# Side-chain replacements in a minibinder for queuine tRNA-ribosyltransferase

The target is queuine tRNA-ribosyltransferase from a Nitrososphaerales archaeon.

Target sequence: MLDYVFGAGVSQALEGREVSIECSKKTGRIKHIYVDGKILATLRPDGGLALTLHGARALLNSKAFRENCVIVSEEAEEAARAGKSIFAKHVIKAGRRIRPGSEVAVLNKRGELLAVGKAVLSAKMMKVFECGVAVKVRTGNA

Starting binder sequence: MDKEEILEKIYIPFYKAMQKFAKELKKVVVERLGNENEEIKEEIFDIINEIEADKALYFYEELQRFLFS

Co-folded model of the target and the binder:
Amino acid sequence: MLDYVFGAGVSQALEGREVSIECSKKTGRIKHIYVDGKILATLRPDGGLALTLHGARALLNSKAFRENCVIVSEEAEEAARAGKSIFAKHVIKAGRRIRPGSEVAVLNKRGELLAVGKAVLSAKMMKVFECGVAVKVRTGNA
Amino acid sequence: MDKEEILEKIYIPFYKAMQKFAKELKKVVVERLGNENEEIKEEIFDIINEIEADKALYFYEELQRFLFS
């Protein structure tokens, strides 16, 4: 499932770690994915995954996961950590898997995790637009 | 034109419209609140930014659902 959502090779970040899946007893659908006893992700109603900061940190051990990451300028770092929206003008690089609605990790230039959230723009659009919201942050790494 | 191309071509102008709408709302906030209550203005701006993102994504998701149904 992780490789389906985030790309081939992403699940390799979890090799040797304790991974479990919680399913709804009523529907049998995946509800939560755990790594090392903490929630990595929750299943969204649209079939996507909502990452925790813990989950994003775990997946960042895989280079393949970088295609789901947005790198932002220093100017946006404080806002991202505070859980505020990220503007297109501050996006330095966007992973090629990113489309509107994609779950993304927001990083600084050093590769440090700043936030997780939903992309509003595709990677292609982030390269072109100089204004507007690029990522709706859900959780900042304060 | 395939369905993905239609989706992108319609989404781009819609996204730009939402960006412009948010910008106009922020102008109203500054005009009405002036130089006072900077903390309150920042919180209202955050709400406006959330609305911009939510409306753009809602439209994208509904259009995608329609085109690929």

All structures and effects on binding described here are computed predictions, not measurements.

Trial 1. Following Y11Q, K16D and I47F, the complex shows severely impaired predicted binding. In the starting design, which serves as the reference, Tyr11 of the first helix rests on target Pro100 and Met125 and hydrogen-bonds to the backbone of target Val120. Binder Lys16 lies against target Phe129, while binder Ile47 has no lasting contact. The variant cannot be placed reliably on the target. Shorter polar side chains probably cover this nonpolar surface poorly, but no one replacement can be blamed.

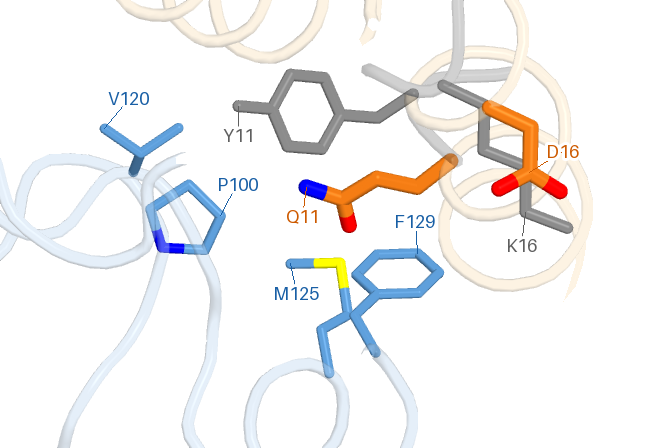
Y11Q and K16D near target Pro100, Val120, Met125 and Phe129, with old side chains in gray, new ones in orange and target residues in blue. These views use one predicted model apiece and draw its polar contacts as dashes; some don't hold up in repeat predictions, and the text doesn't count them.

Trial 2. The replacements E52D and A53V, both in the second helix, sharply reduce predicted affinity. Binder Glu52 touches target Val133 and hydrogen-bonds to its backbone, whereas the shorter aspartate makes no stable contact. Binder Ala53 meets target Lys136, and valine adds target Val120 and Val133. However, binder Tyr15 loses its hydrogen bond to the backbone of target Cys131, suggesting that the added bulk disturbs its neighbors.

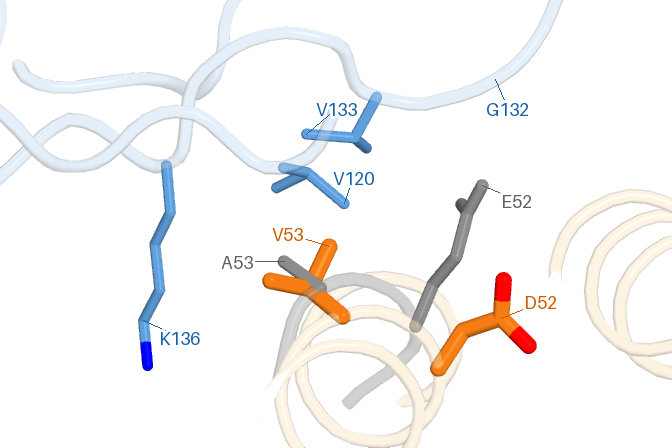
A53V and E52D with target Val120, Gly132, Val133 and Lys136.

Trial 3. The Y11L, N49G and A53V variant is predicted to underperform the reference by a wide margin. No dependable binding arrangement emerges. Leucine is nonpolar but cannot reproduce the hydrogen bond from binder Tyr11 to target Val120. Glycine removes the side chain with which binder Asn49 meets target Phe87 and tends to weaken a helix. Either could contribute, as could the valine shared with trial 2.

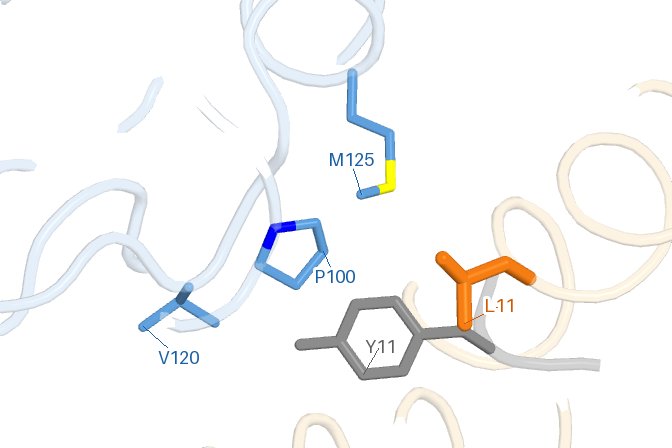
Y11L beside target Pro100, Val120 and Met125.

Trial 4. Against the target, the Q19E and E52Q form is predicted to perform better than the reference. Binder residue 19 keeps its contact with target Cys131 but loses the backbone hydrogen bond there and its contact with target Gly132. Binder residue 52 likewise stays on target Val133 without its hydrogen bond. Meanwhile, binder Ile12 reaches target Phe129, and binder Asn49 and Ala53 reach target Val133. Closer nonpolar packing may outweigh the lost bonds. Both replacements are carried forward in the new reference.

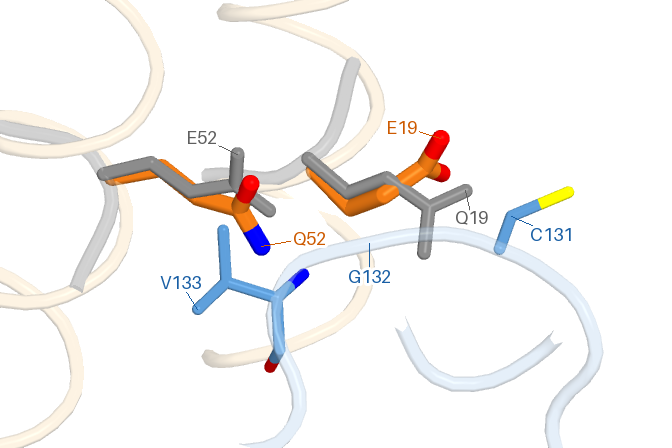
Q19E and E52Q with target Cys131, Gly132 and Val133.

Trial 5. Carrying Y11R and E50F, the binder is expected to bind far worse than the reference. The model finds no convincing placement for it. Arginine puts a flexible, charged chain where binder Tyr11 covers target Pro100 and Met125, and phenylalanine cannot form the salt bridge that binder Glu50 makes with target Lys136. Both seem chemically mismatched, though their effects cannot be separated.

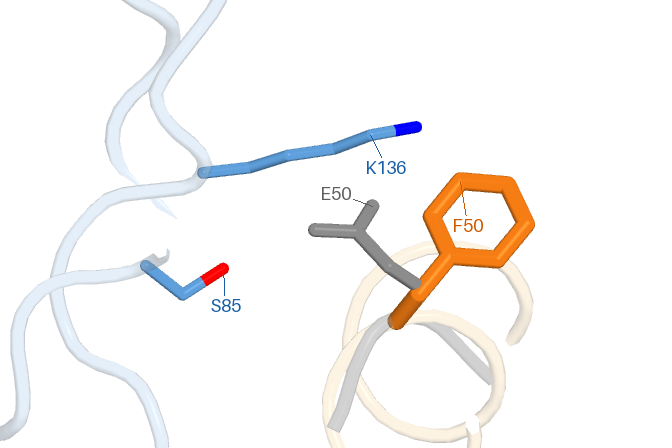
E50F near target Ser85 and Lys136, with the variant laid onto the pose of the reference.

Trial 6. Following L57M and Y60F, the complex shows impaired binding in the prediction. Binder Leu57 spans target Pro100, Lys118 and Val120, but methionine retains only Val120. Binder residue 60 stays on target Pro100 without its hydroxyl. Binder Gln52 gains a hydrogen bond to the backbone of target Val133, while binder Ala53 leaves target Lys136. The contacts suggest that branched leucine fills its site better than linear methionine.

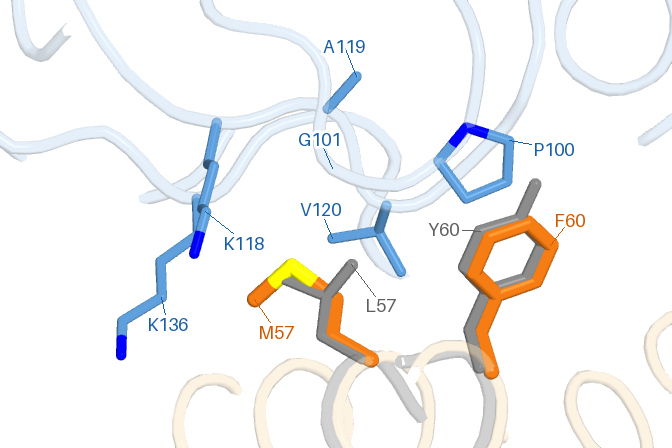
L57M and Y60F with target Pro100, Gly101, Lys118, Ala119, Val120 and Lys136.

Trial 7. The replacements L25A, I51A and A56S are about neutral with respect to predicted affinity. Binder positions 25 and 51 make no persistent target contact before or after, and position 56 only grazes target Val120 as either alanine or serine. Binder Gln52 again gains its backbone hydrogen bond to target Val133, without evident benefit. These peripheral positions appear tolerant, and the reference stands.

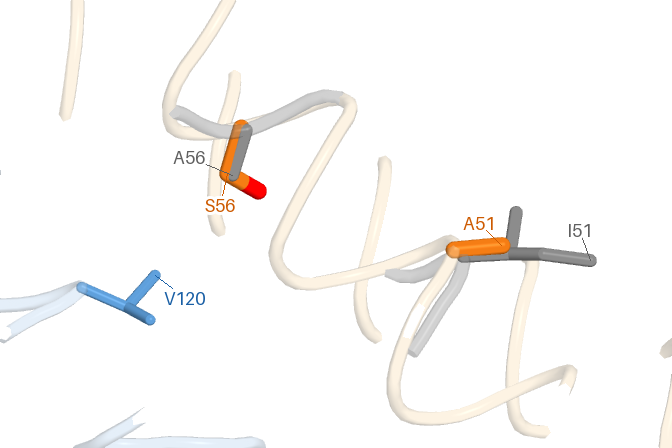
A56S and I51A, shown with target Val120.

Trial 8. The predicted binding of the I12Q, E19V and A53Y variant falls far below that of the reference. Binder residue 12 still meets target Met125 and Phe129, though with a polar group, and residue 19 still meets target Cys131. Tyrosine at binder position 53 adds contact with target Val120. Yet binder Asn49 leaves target Phe87 and Val133, and binder Tyr15 loses its hydrogen bond to target Cys131. The large ring may prop the surfaces apart, and a new salt bridge from binder Glu4 to target Arg99 does not compensate.

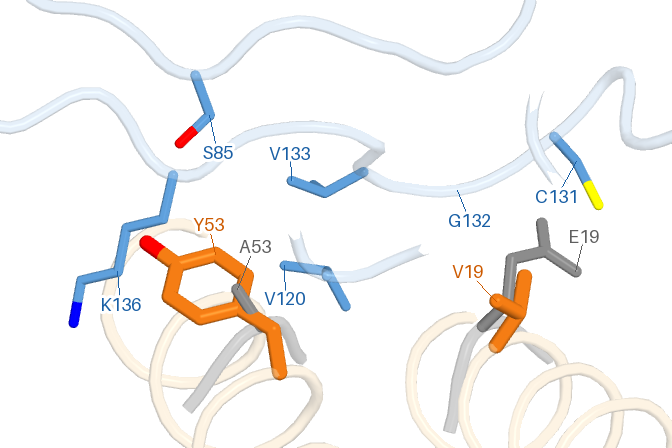
A53Y and E19V with target Ser85, Val120, Cys131, Gly132, Val133 and Lys136.

Trial 9. The E50M and A53Q form is modelled to perform worse against the target than the reference. Methionine gives up the packing and salt bridge between binder Glu50 and target Lys136. Glutamine keeps the contacts of binder Ala53 and adds a hydrogen bond to target Ser85, but binder Leu57 loses target Pro100 and picks up target Lys136. The lost charge pair and the shifted packing are both plausible costs.

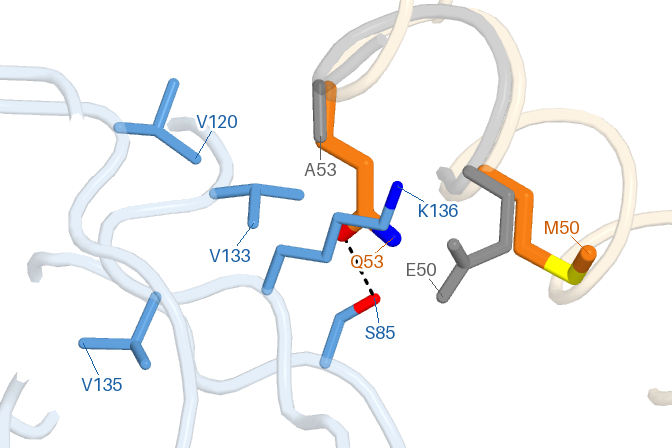
A53Q and E50M with target Ser85, Val120, Val133, Val135 and Lys136.

Trial 10. With Y15L, K16Q and A53L, the binder is predicted to bind much worse than the reference. Binder Tyr15 sits among target Val120, Leu121, Phe129 and Gly132 and hydrogen-bonds to the backbones of target Cys131 and Val133. Leucine, smaller and without a hydroxyl, keeps only Val120. Binder residue 16 no longer holds target Phe129. Binder Leu53 reaches target Val120, but binder Asn49 loses its contacts, as in trial 8. Loss of the tyrosine is probably a major cost, though it is not isolated.

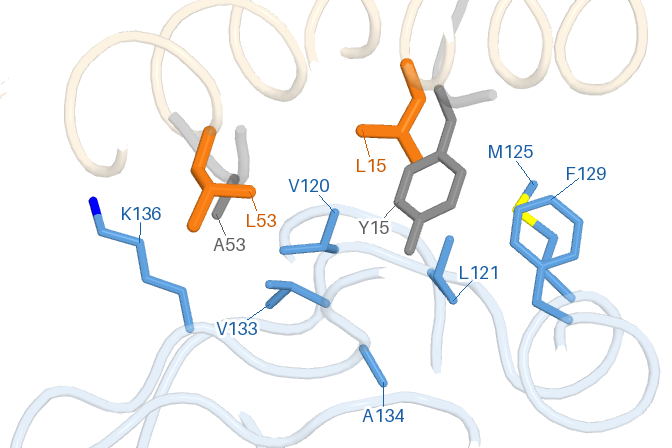
Y15L and A53L with target Val120, Leu121, Met125, Phe129, Val133, Ala134 and Lys136.

Trial 11. After Y11F and Q52V, the complex shows greatly impaired predicted binding. Binder Phe11 retains target Met125 but loses target Pro100 and the hydrogen bond to target Val120. Valine at binder position 52 no longer reaches target Val133. Binder Glu19 gains a hydrogen bond to target Cys131 as binder Tyr15 loses its own, and binder Glu61 loses its salt bridge to target Lys118. Such scattered changes suggest that the whole binder sits differently.

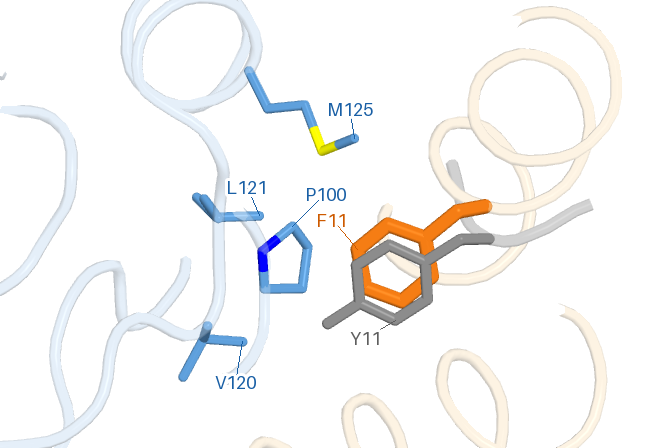
Y11F with target Pro100, Val120, Leu121 and Met125.

Trial 12. The replacements E19H and D46N reduce computed affinity. Histidine at binder position 19 keeps target Cys131 and adds target Gly132. Binder Asp46 lies against target Lys84, which the neutral asparagine only brushes. Removing a negative charge beside this lysine may explain the decline, although an unfavorable effect of the histidine cannot be excluded.

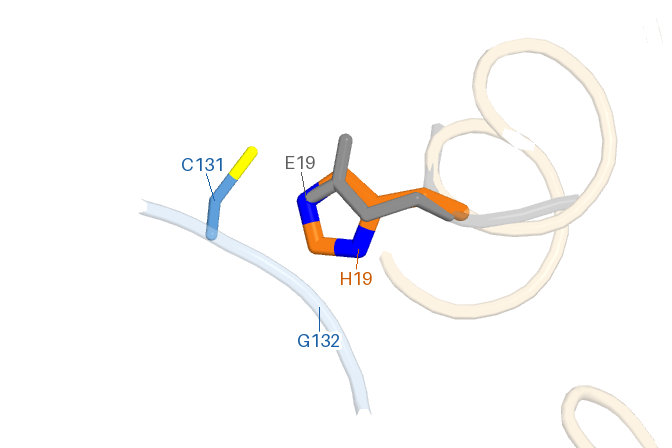
E19H beside target Cys131 and Gly132.

Trial 13. The Y11F and D46T variant is predicted to underperform the reference. This time binder Phe11 keeps target Pro100 as well as Met125, so the evident loss there is the hydrogen bond to target Val120. Threonine at binder position 46 loses target Lys84. Read with trials 11 and 12, this suggests that the tyrosine hydroxyl and the aspartate may each contribute, though neither is tested alone.

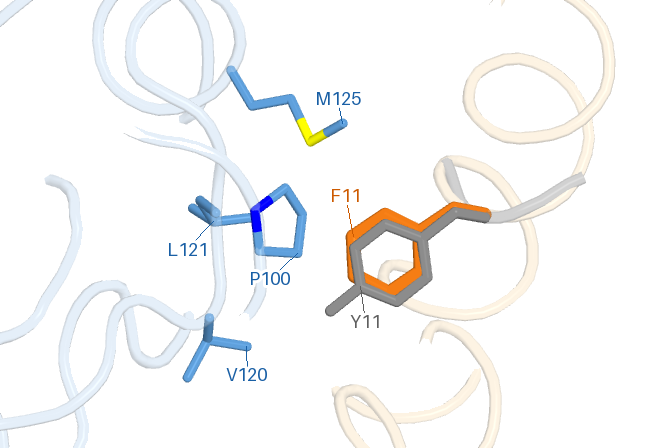
Y11F near target Pro100, Val120, Leu121 and Met125.

Trial 14. Against the target, the K23Q, A56S and E61R form is expected to perform better than the reference. Binder Glu61 pairs with target Lys118 but also lies near the like charge of the target's own Asp46. Arginine gives up the salt bridge and rests against that aspartate, plausibly relieving repulsion. Binder residue 23 loses a marginal contact with target Cys131, and residue 56 still grazes target Val120. Elsewhere, binder Glu42 gains a salt bridge to target Lys84, and binder Ala53 leaves target Val133. All three replacements enter the new reference and share the credit.

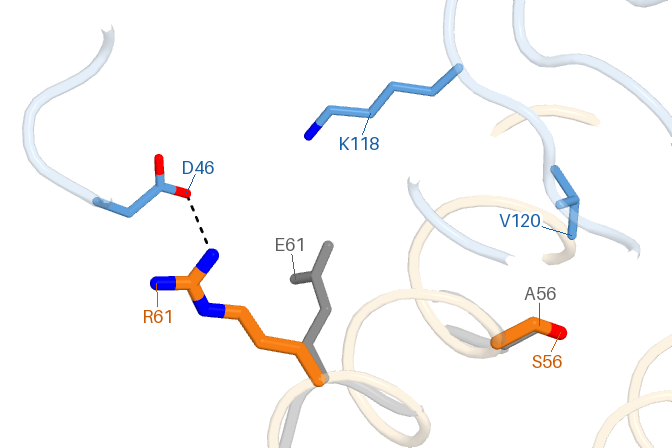
E61R and A56S with target Asp46, Lys118 and Val120.

Trial 15. Carrying E39K, I40L and R61S, the binder is predicted to bind much like the reference, which is retained. Binder positions 39 and 40 have no regular contact with the target in either form. Serine gives up the contact between binder Arg61 and target Asp46 at no apparent cost. If position 61 contributes to the gain in trial 14, removing the glutamate may therefore matter more than adding arginine.

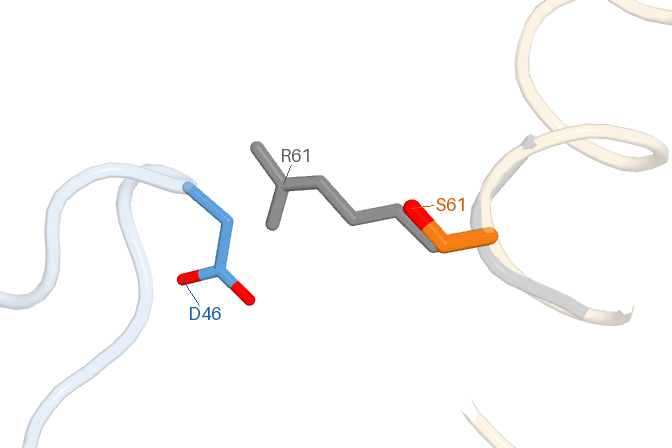
R61S near target Asp46.

Trial 16. Following E36K, E38P and E50D, the complex shows essentially unchanged predicted binding. Binder positions 36, in the loop, and 38, early in the second helix, remain clear of the target. In the present reference, binder Glu50 no longer holds target Lys136, and aspartate only skims that residue and target Ser85. There seems to be little here to lose, and the replacements are not kept.

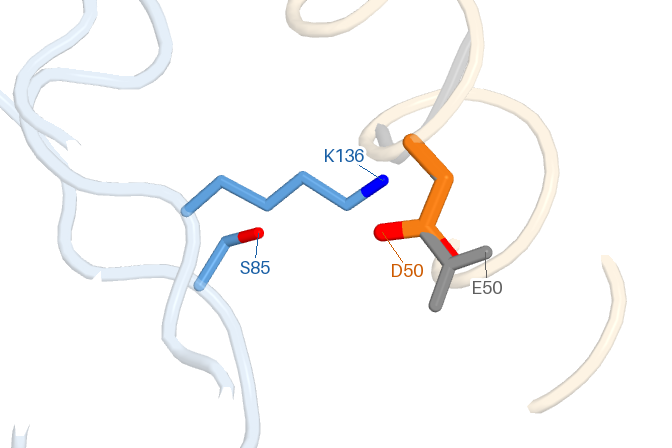
E50D with target Ser85 and Lys136.

Trial 17. The replacements Y15L, E42Q and L57D greatly reduce predicted affinity. The variant has no reliable position on the target. It lacks the ring and hydroxyl of binder Tyr15 and the charge that pairs binder Glu42 with target Lys84. It also puts a carboxylate where binder Leu57 covers target Pro100 and Val120. Burying a charge on a nonpolar surface is generally costly, but any of these changes could contribute.

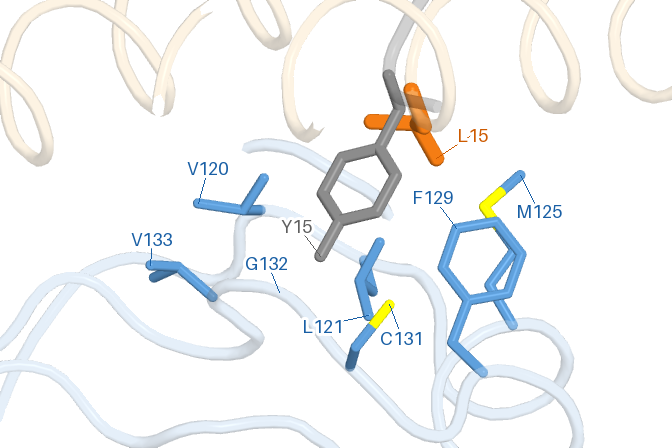
Y15L with target Val120, Leu121, Met125, Phe129, Cys131, Gly132 and Val133.

Trial 18. The modelled binding of the Y15R, K16T and E42Y variant falls well short of the reference. Again, no trustworthy complex is found. Arginine can donate hydrogen bonds, but its charge probably suits the largely nonpolar site of binder Tyr15 poorly. Threonine shortens the binder side chain lying on target Phe129, and tyrosine at binder position 42 cannot form a salt bridge with target Lys84.

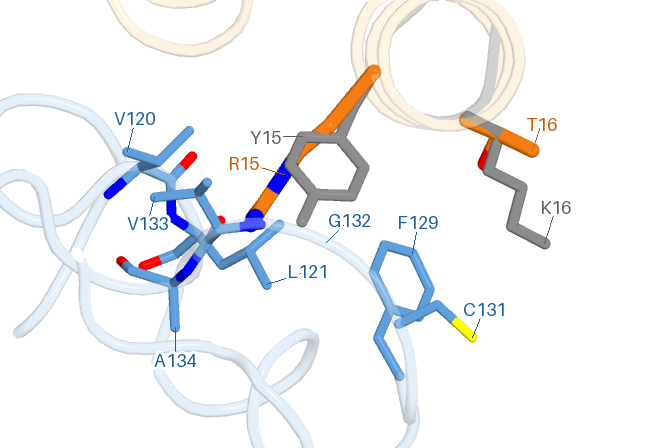
Y15R and K16T with target Val120, Leu121, Phe129, Cys131, Gly132, Val133 and Ala134, the variant being laid onto the pose of the reference.

Trial 19. The F45R and I51A form is predicted to perform worse against the target than the reference. Neither binder position has a sustained target contact before or after. Binder Glu50 even gains contacts with target Ser85 and Lys136, and binder Gln52 a hydrogen bond to target Val133, so the contacts do not explain the decline. Since I51A appears tolerated in trial 7, F45R is the likelier cause, perhaps through the binder's own fold.

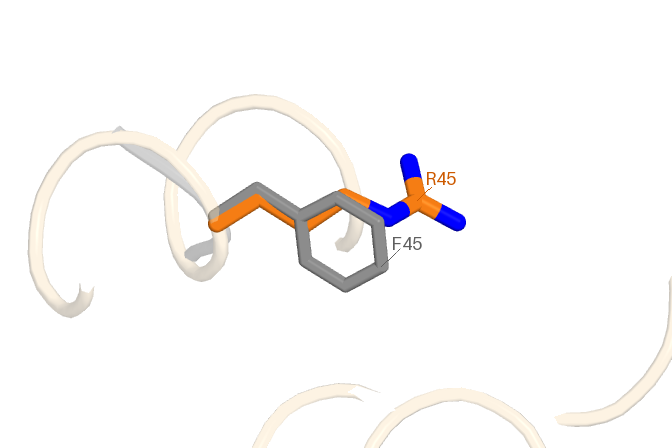
F45R, with no target residue close enough to be drawn.

The best design overall is the reference from trial 14, which carries Q19E, K23Q, E52Q, A56S and E61R. Its interface is modelled with confidence, and it is predicted to bind better than the starting design.

Final binder sequence: MDKEEILEKIYIPFYKAMEKFAQELKKVVVERLGNENEEIKEEIFDIINEIQADKSLYFYRELQRFLFS

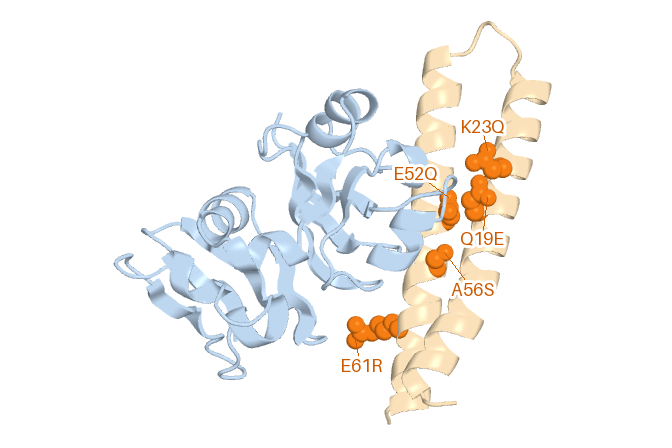
The whole final complex, with the target in pale blue, the binder in pale orange and side chains that differ from the start as orange spheres.

For this target, the predictions favor tyrosines at binder positions 11 and 15, whose rings cover the surface from target Pro100 and Val120 to Met125 and Phe129 while their hydroxyls can bond to exposed backbone. Every variant replacing either fares worse, although always alongside other changes. Binder Ile12, Lys16, Leu57 and Tyr60 extend this packing, and position 57 appears to need a branched, nonpolar side chain. Along target Val133, the favored binder residues are Asn49, a glutamine-length side chain at 52 and a small alanine at 53. Glutamate at binder position 19 accompanies Gln52 in the best design.

Around this center, the predictions favor acidic residues at binder positions 42 and 46, facing target Lys84, and retain binder Asp54 opposite target Lys136. Binder position 61, near target Asp46, accepts arginine or serine and is probably better without a negative charge. The changes to avoid are loss of either central tyrosine, bulk at position 53, shortening at 52, charges on the nonpolar patch and, more tentatively, arginine at 45. An added contact is not enough for a predicted gain, especially when neighboring contacts are lost with it.